The target was the chemotaxis protein CheX from Gammaproteobacteria.

Target sequence: MNIGPNEIGEIVASVWATMLGGELFALPGSIELEGELISGEIHMRGEDGFEGLVRIVASLPVAQAAARVMFTTDTPDDRDATDTIAELINMIGGNIKSLIAEDARLDLPKVMHGQPDTSADAAAIARADADFIAADHPFRVTLLRMR

Starting binder sequence: MSEFKERLLRTLRKYLPELTDEMIEKIADIADEAYEELGDPPAYVALSQDGDDYSITQTLPDGDGDVVATLRLEFNVNDFPNMEVDLTTYPRPR

This is the structural model for those sequences.
Amino acid sequence: MNIGPNEIGEIVASVWATMLGGELFALPGSIELEGELISGEIHMRGEDGFEGLVRIVASLPVAQAAARVMFTTDTPDDRDATDTIAELINMIGGNIKSLIAEDARLDLPKVMHGQPDTSADAAAIARADADFIAADHPFRVTLLRMR
Amino acid sequence: MSEFKERLLRTLRKYLPELTDEMIEKIADIADEAYEELGDPPAYVALSQDGDDYSITQTLPDGDGDVVATLRLEFNVNDFPNMEVDLTTYPRPR
């Protein structure tokens, strides 16, 4: 199963349209993510040894803008932003799972401030990255196939 | 100018700096006109580049997530202002 940036883009666009609204731009290449970041990861594990990882790395303003909608608040706090990233990665991960490993199970999402630990990425057998702009700020979604 | 057009212009200027102001304005005008014609729904805009060739695809879903329109703009920066523009609307079977 091979999923590229276009397929990730369609999934993220569906999540945005359904849950958040507003415009979503997919960028043609990688950009540098600057400023304060918040990240989420979710692992997928299948019965046949399949293992995947979905990751979002977002500029904090993206998480805050999404939290304003998701929690109906003008003043999202850090807990709101954290919960929003967890929910977004859960939804994006679920859609990716449905495409590539329907029988797999998702682990609980993990959310962290800043950059993720990418030390295991080199072991992936496949990787797709897609960069986006929402609320005038960037984020990246990454799919890794570990097995 | 619509809020969508303003955000599109900001995004194009910041993240596609090889495009001239003239190119960006023309892209934004075409995209904004299509957006306004279809109502003001959420939009997904995919930007792609292969060397000097650019493609901008705007997809507008309905509330069920079905695609109701697609606008595709394609051009080579060396052939500007020549541009392929394709607006496709999809029937609503319900």

All structures and binding effects described here were predicted by computation, and none was measured experimentally.

## Tyr15 to Lys

Binder Tyr15, in the first helix, lay against target Leu27, Ile31 and Ile133. Its replacement with Lys was strongly disfavored relative to the starting design, which served as the reference. No reliable binding pose emerged, probably because a flexible, charged side chain covers this hydrophobic patch poorly.

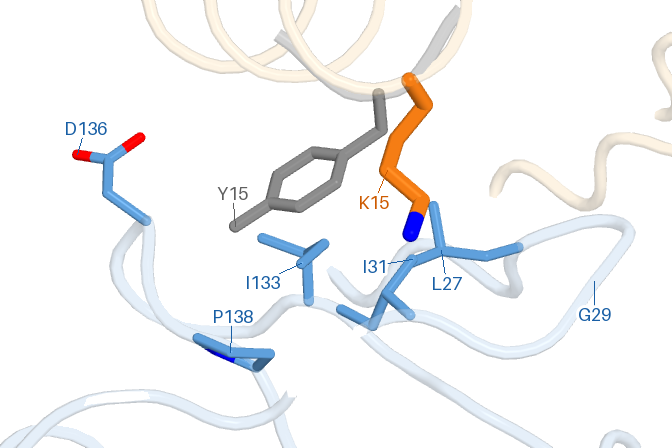
Tyr15 (gray) to Lys (orange), overlaid on the reference pose, with target residues including Leu27, Ile31 and Ile133 in blue. These views use one predicted model apiece and draw its polar contacts as dashes; the text follows the consensus of the predictions, so the two can differ.

## Arg7 to Leu

Binder Arg7, in the same helix, formed a salt bridge with target Glu23. The Leu variant ranked level with the reference and was not kept. Leu touched target Glu23 and Phe25, so nonpolar contact may have compensated for the lost charge pair.

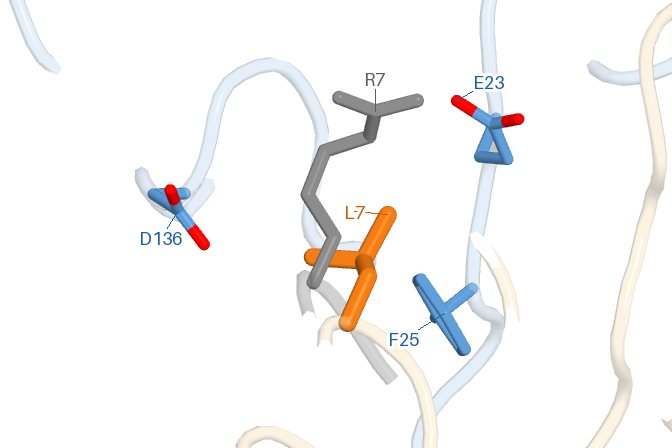
Arg7 to Leu, with target Glu23, Phe25 and Asp136.

## Arg10 to Pro

Helical binder residue Arg10 paired with the carboxylate of target Asp136. With Pro here, the design was a much poorer predicted binder. Pro made no consistent target contact, and binder Phe4, Leu8 and Pro42 lost theirs, although some contacts formed elsewhere. Both the missing salt bridge and helix distortion by proline may have contributed.

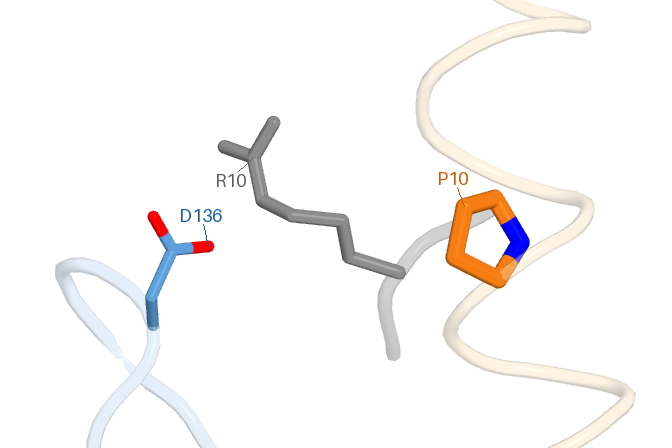
Arg10 to Pro, with target Asp136.

## Phe4 to Met

Near the start of the helix, binder Phe4 rested on target Glu23. Replacement with Met was computed to be unfavorable. Met still reached Glu23, and binder Arg7 gained packing there, but binder Leu8 and Pro42 lost contact with target Phe25 and Gly21, respectively. The rigid ring may have helped position its neighbors.

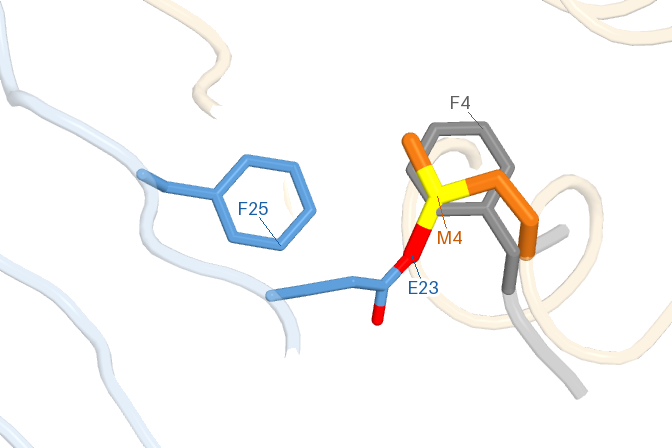
Phe4 to Met, with target Glu23 and Phe25.

## Tyr44 to Phe

Binder Tyr44, in the first strand, contacted target Gly9, Ala13, Leu24 and Ala26. Phe left the ranking essentially unchanged and was not adopted. It preserved these contacts, suggesting that the hydroxyl added little to the ring's packing.

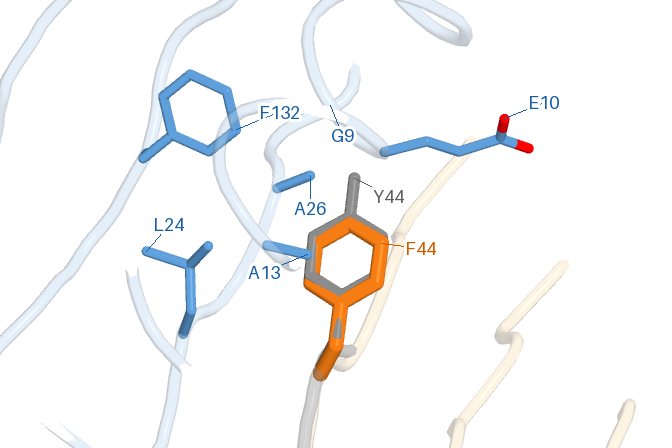
Tyr44 to Phe, with target residues including Gly9, Ala13, Leu24 and Ala26.

## Val45 to Pro

Binder Val45 made backbone hydrogen bonds to target Leu24 and Ala26, pairing the two strands, while its side chain met target Phe25. The Pro variant ranked far lower and could not be placed reliably on the target. Proline lacks an amide hydrogen, which likely broke the pairing.

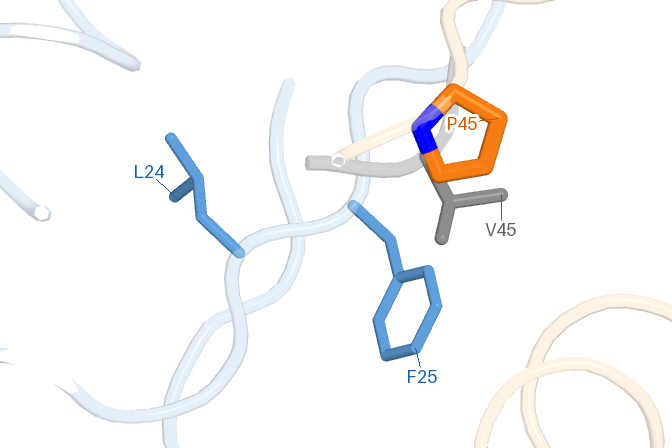
Val45 to Pro, with target Leu24 and Phe25.

## Tyr15 to Met

Met was next substituted for binder Tyr15, the ring covering target Leu27, Ile31 and Ile133. The calculation strongly disfavored it. Met touched target Leu27, Pro28 and Ile31 but missed Ile133. Binder Lys14 and Leu47 gained contacts, while Pro42 left target Gly21. Together with the Lys variant, this suggested a need for a broad aromatic surface, with hydrophobicity alone insufficient.

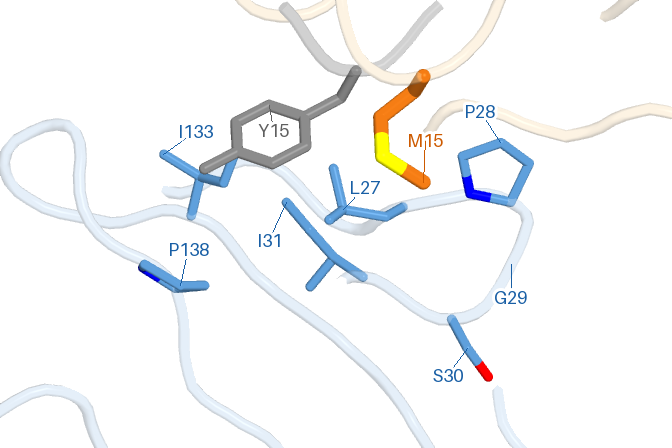
Tyr15 to Met, with target residues including Leu27, Pro28, Ile31 and Ile133.

## Ala43 to Asn

Strand residue Ala43 of the binder was hydrogen bonded to target Leu24, backbone to backbone. The Asn replacement was computed to be neutral and was set aside. The bond, which needs no particular side chain, persisted. New contacts from Asn to target Ala17 and from binder Phe4 to target Phe25 brought no evident benefit.

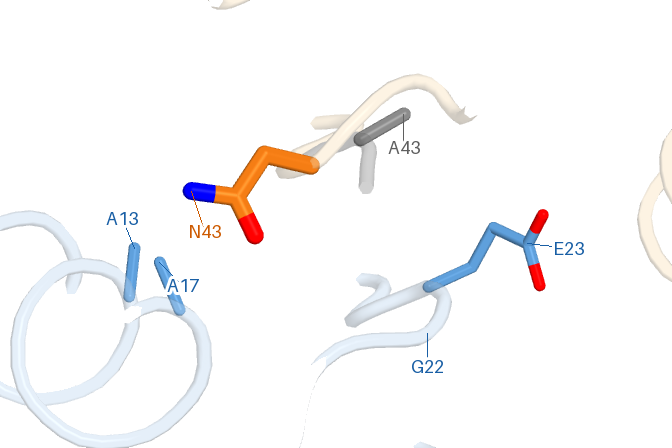
Ala43 to Asn, with target Ala13, Ala17, Gly22 and Glu23.

## Val45 to Lys

Binder Val45, on the paired strand against target Phe25, was replaced with Lys. This variant was a far poorer predicted binder, with no dependable pose. Lys can form the same backbone bonds as Val, so the likelier cost was placing a charge in a nonpolar contact.

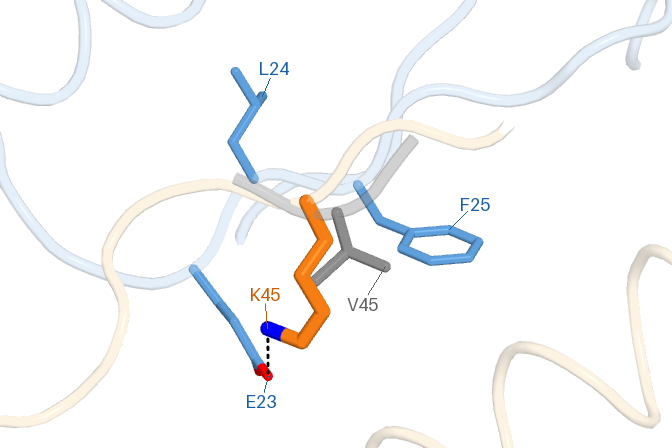
Val45 to Lys, with target Glu23, Leu24 and Phe25.

## Gln49 to Val

Further along the strand, binder Gln49 only grazed target Pro28. The Val variant ranked about the same, so Gln stayed. Val made fuller contact with Pro28, but this peripheral packing apparently mattered little.

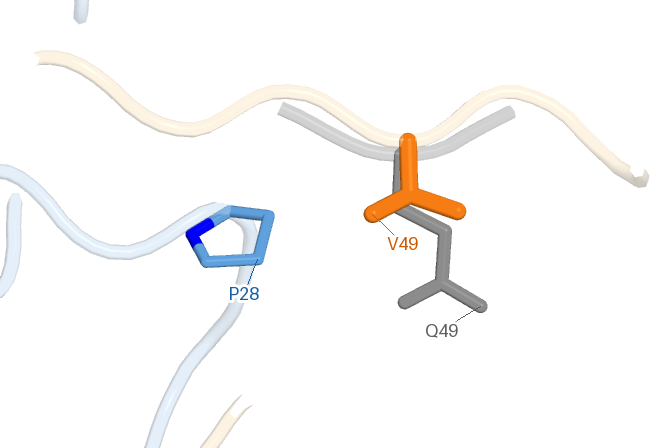
Gln49 to Val, with target Pro28.

## Leu47 to Arg

Binder Leu47 continued the strand pairing through a backbone hydrogen bond to target Ala26. Arg here was computed to be highly unfavorable, and no well-defined complex resulted. The backbone contact alone did not explain this; a long, charged side chain may have fitted poorly near nonpolar target Leu27 and Pro28.

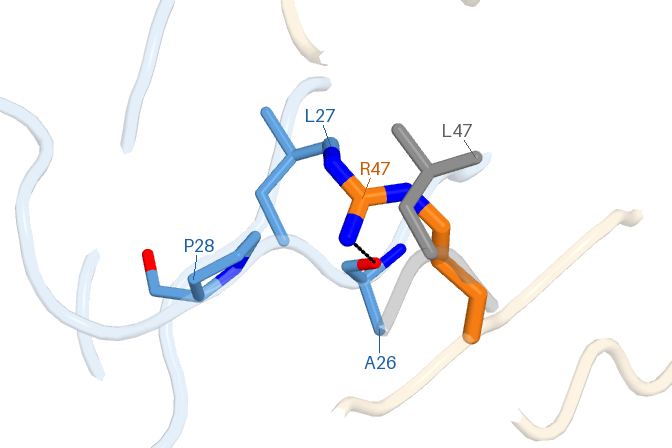
Leu47 to Arg, with target Ala26, Leu27 and Pro28.

## Pro42 to Ser

Binder Pro42, at the start of the strand, lay against target Gly21. The Ser replacement was favored by the calculation, and this variant became the reference. Ser contacted target Gly21 and Gly22, and binder Pro41 gained a backbone hydrogen bond to Gly22. Removing the proline ring may have let the chain settle against this glycine-rich loop.

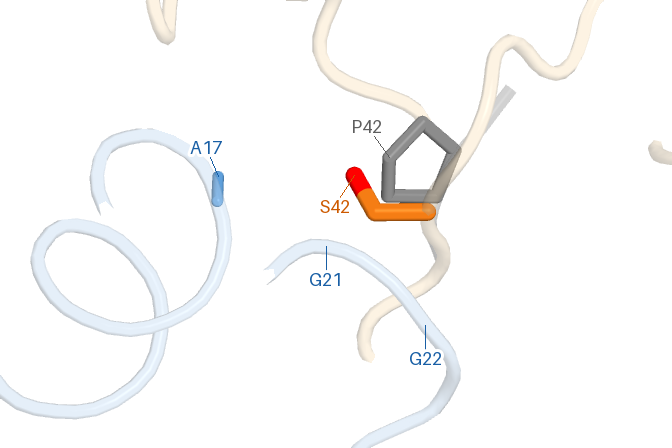
Pro42 to Ser, with target Ala17, Gly21 and Gly22.

## Ala46 to Gln

Binder Ala46, on the same strand, made only marginal contact with target Ala26. Gln was neither favored nor disfavored relative to the Ser42 reference and was not retained. The longer side chain packed against Ala26, indicating available room but little to gain.

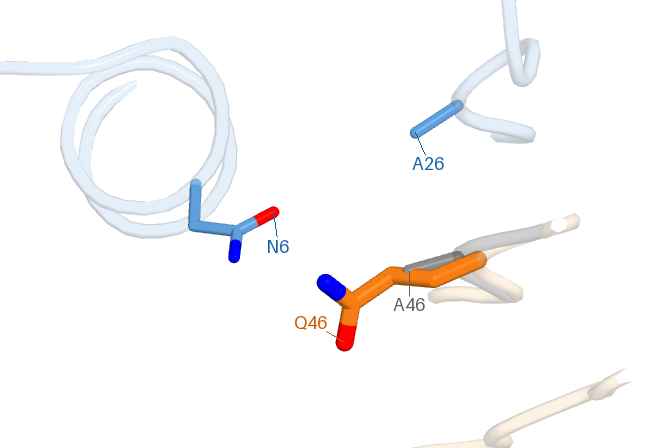
Ala46 to Gln, with target Asn6 and Ala26.

## Gly63 to Asp

Binder loop residue Gly63 brushed target Ala17. The Asp variant was a comparable predicted binder and was not carried forward. Asp lightly touched target Ala17 and Thr18, while binder Pro41 and Ser42 lost their contacts with target Gly22. Those contacts may therefore not fully explain the advantage of Ser42.

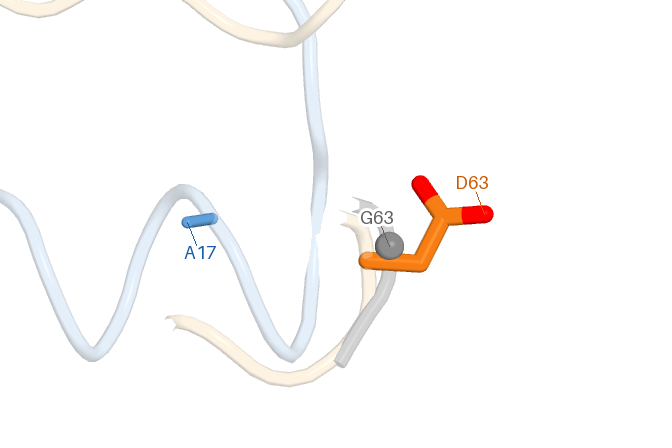
Gly63 to Asp, with target Ala17.

## Leu8 to Trp

Binder Leu8 pressed on target Phe25 from the helix. With Trp in its place, the design ranked much lower. Trp still met Phe25, but binder Arg7 no longer did. Binder Pro41 lost its bond to target Gly22, and binder Ser42 exchanged packing on Gly22 for a hydrogen bond. The bulky indole probably crowded the interface.

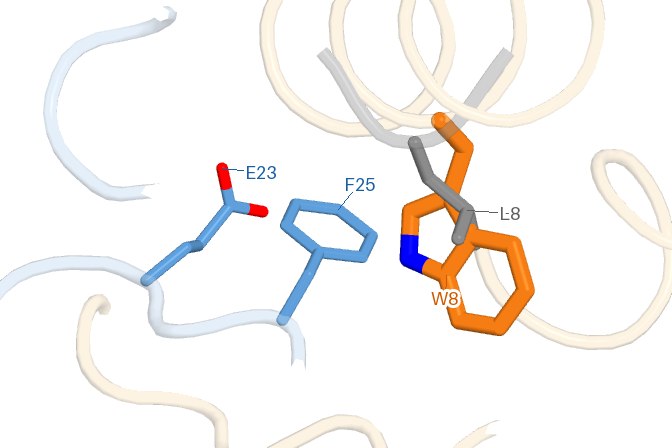
Leu8 to Trp, with target Glu23 and Phe25.

## Arg7 to Met

In the reference, binder Arg7 combined its salt bridge to target Glu23 with packing on target Phe25. Met made no appreciable difference to the ranking, and Arg remained. Met touched both residues, and binder Tyr35 gained a hydrogen bond to Glu23. As with Leu, other contacts appeared able to substitute for the salt bridge.

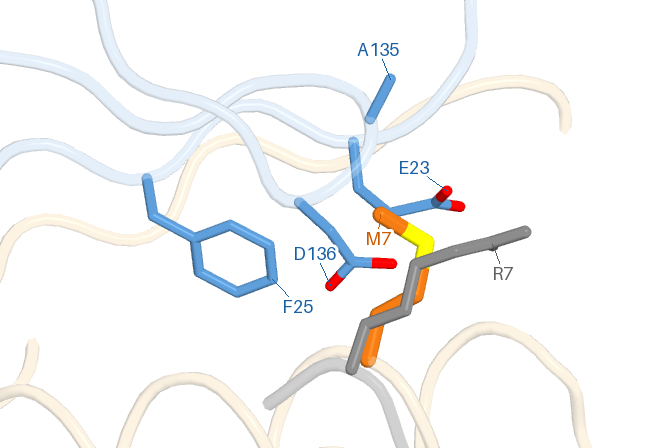
Arg7 to Met, with target Glu23, Phe25, Ala135 and Asp136.

## Pro41 to Arg

Binder Pro41, in the loop before the strand, formed a backbone hydrogen bond with target Gly22. The Arg variant was a better predicted binder and became the reference. It kept this bond and added no contact, leaving the gain unexplained. Greater backbone freedom or long-range attraction to the acidic target may have contributed.

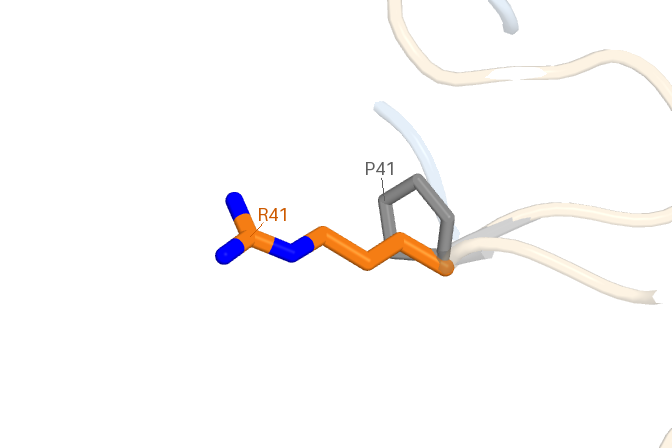
Pro41 to Arg, with no target residue near enough to be drawn.

## Val45 to Phe

Binder Val45, which bonded to the backbone of target Leu24 and Ala26 and touched Phe25, was replaced with Phe. The effect was computed to be negligible, and Val was kept. Phe maintained these interactions, although binder Arg7 lost contact with Phe25. The site thus seemed to tolerate a larger side chain that was nonpolar and preserved the pairing.

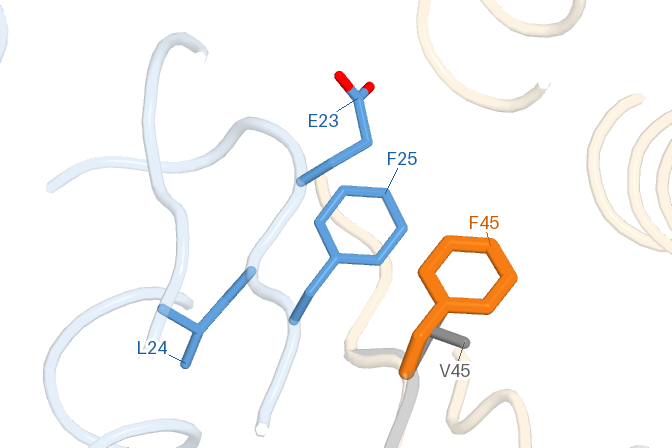
Val45 to Phe, with target Glu23, Leu24 and Phe25.

## Final design and target preferences

The best design combined Pro42 to Ser with Pro41 to Arg. It ranked far higher than the starting design, and its interface was predicted with confidence.

Final binder sequence: MSEFKERLLRTLRKYLPELTDEMIEKIADIADEAYEELGDRSAYVALSQDGDDYSITQTLPDGDGDVVATLRLEFNVNDFPNMEVDLTTYPRPR

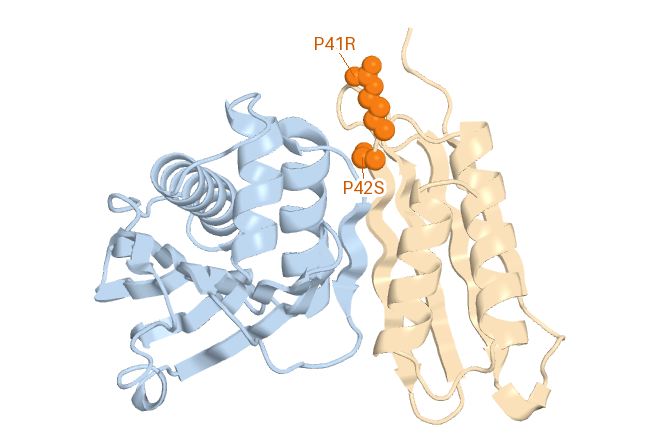
The final complex, with the target in pale blue, the binder in pale orange and the side chains of binder Arg41 and Ser42 as orange spheres.

The predictions favored a binder strand that paired with target Gly22, Leu24 and Ala26 through the backbone of binder positions 41, 43, 45 and 47. Arg41 and Ser42 were preferred to prolines at its start. Tyr or Phe suited position 44, against target Gly9, Ala13, Leu24 and Ala26. Nonpolar Val or Phe suited position 45, and Leu suited 47.

On the binder helix, the calculation favored aromatic Tyr15 over target Leu27, Ile31 and Ile133, Phe4 beside target Glu23, and medium-sized Leu8, which shared target Phe25 with binder Thr11. Arg10 paired with target Asp136, although the salt bridge's own contribution was not isolated. Position 7 accepted Arg, Leu or Met, and added contacts at binder positions 43, 46 and 49 brought no predicted gain.

The replacements to avoid, according to the predictions, were proline within the helix or paired strand, positive charge at binder positions 15, 45 or 47, Met in place of the rings at 4 or 15, and the bulk of Trp at 8.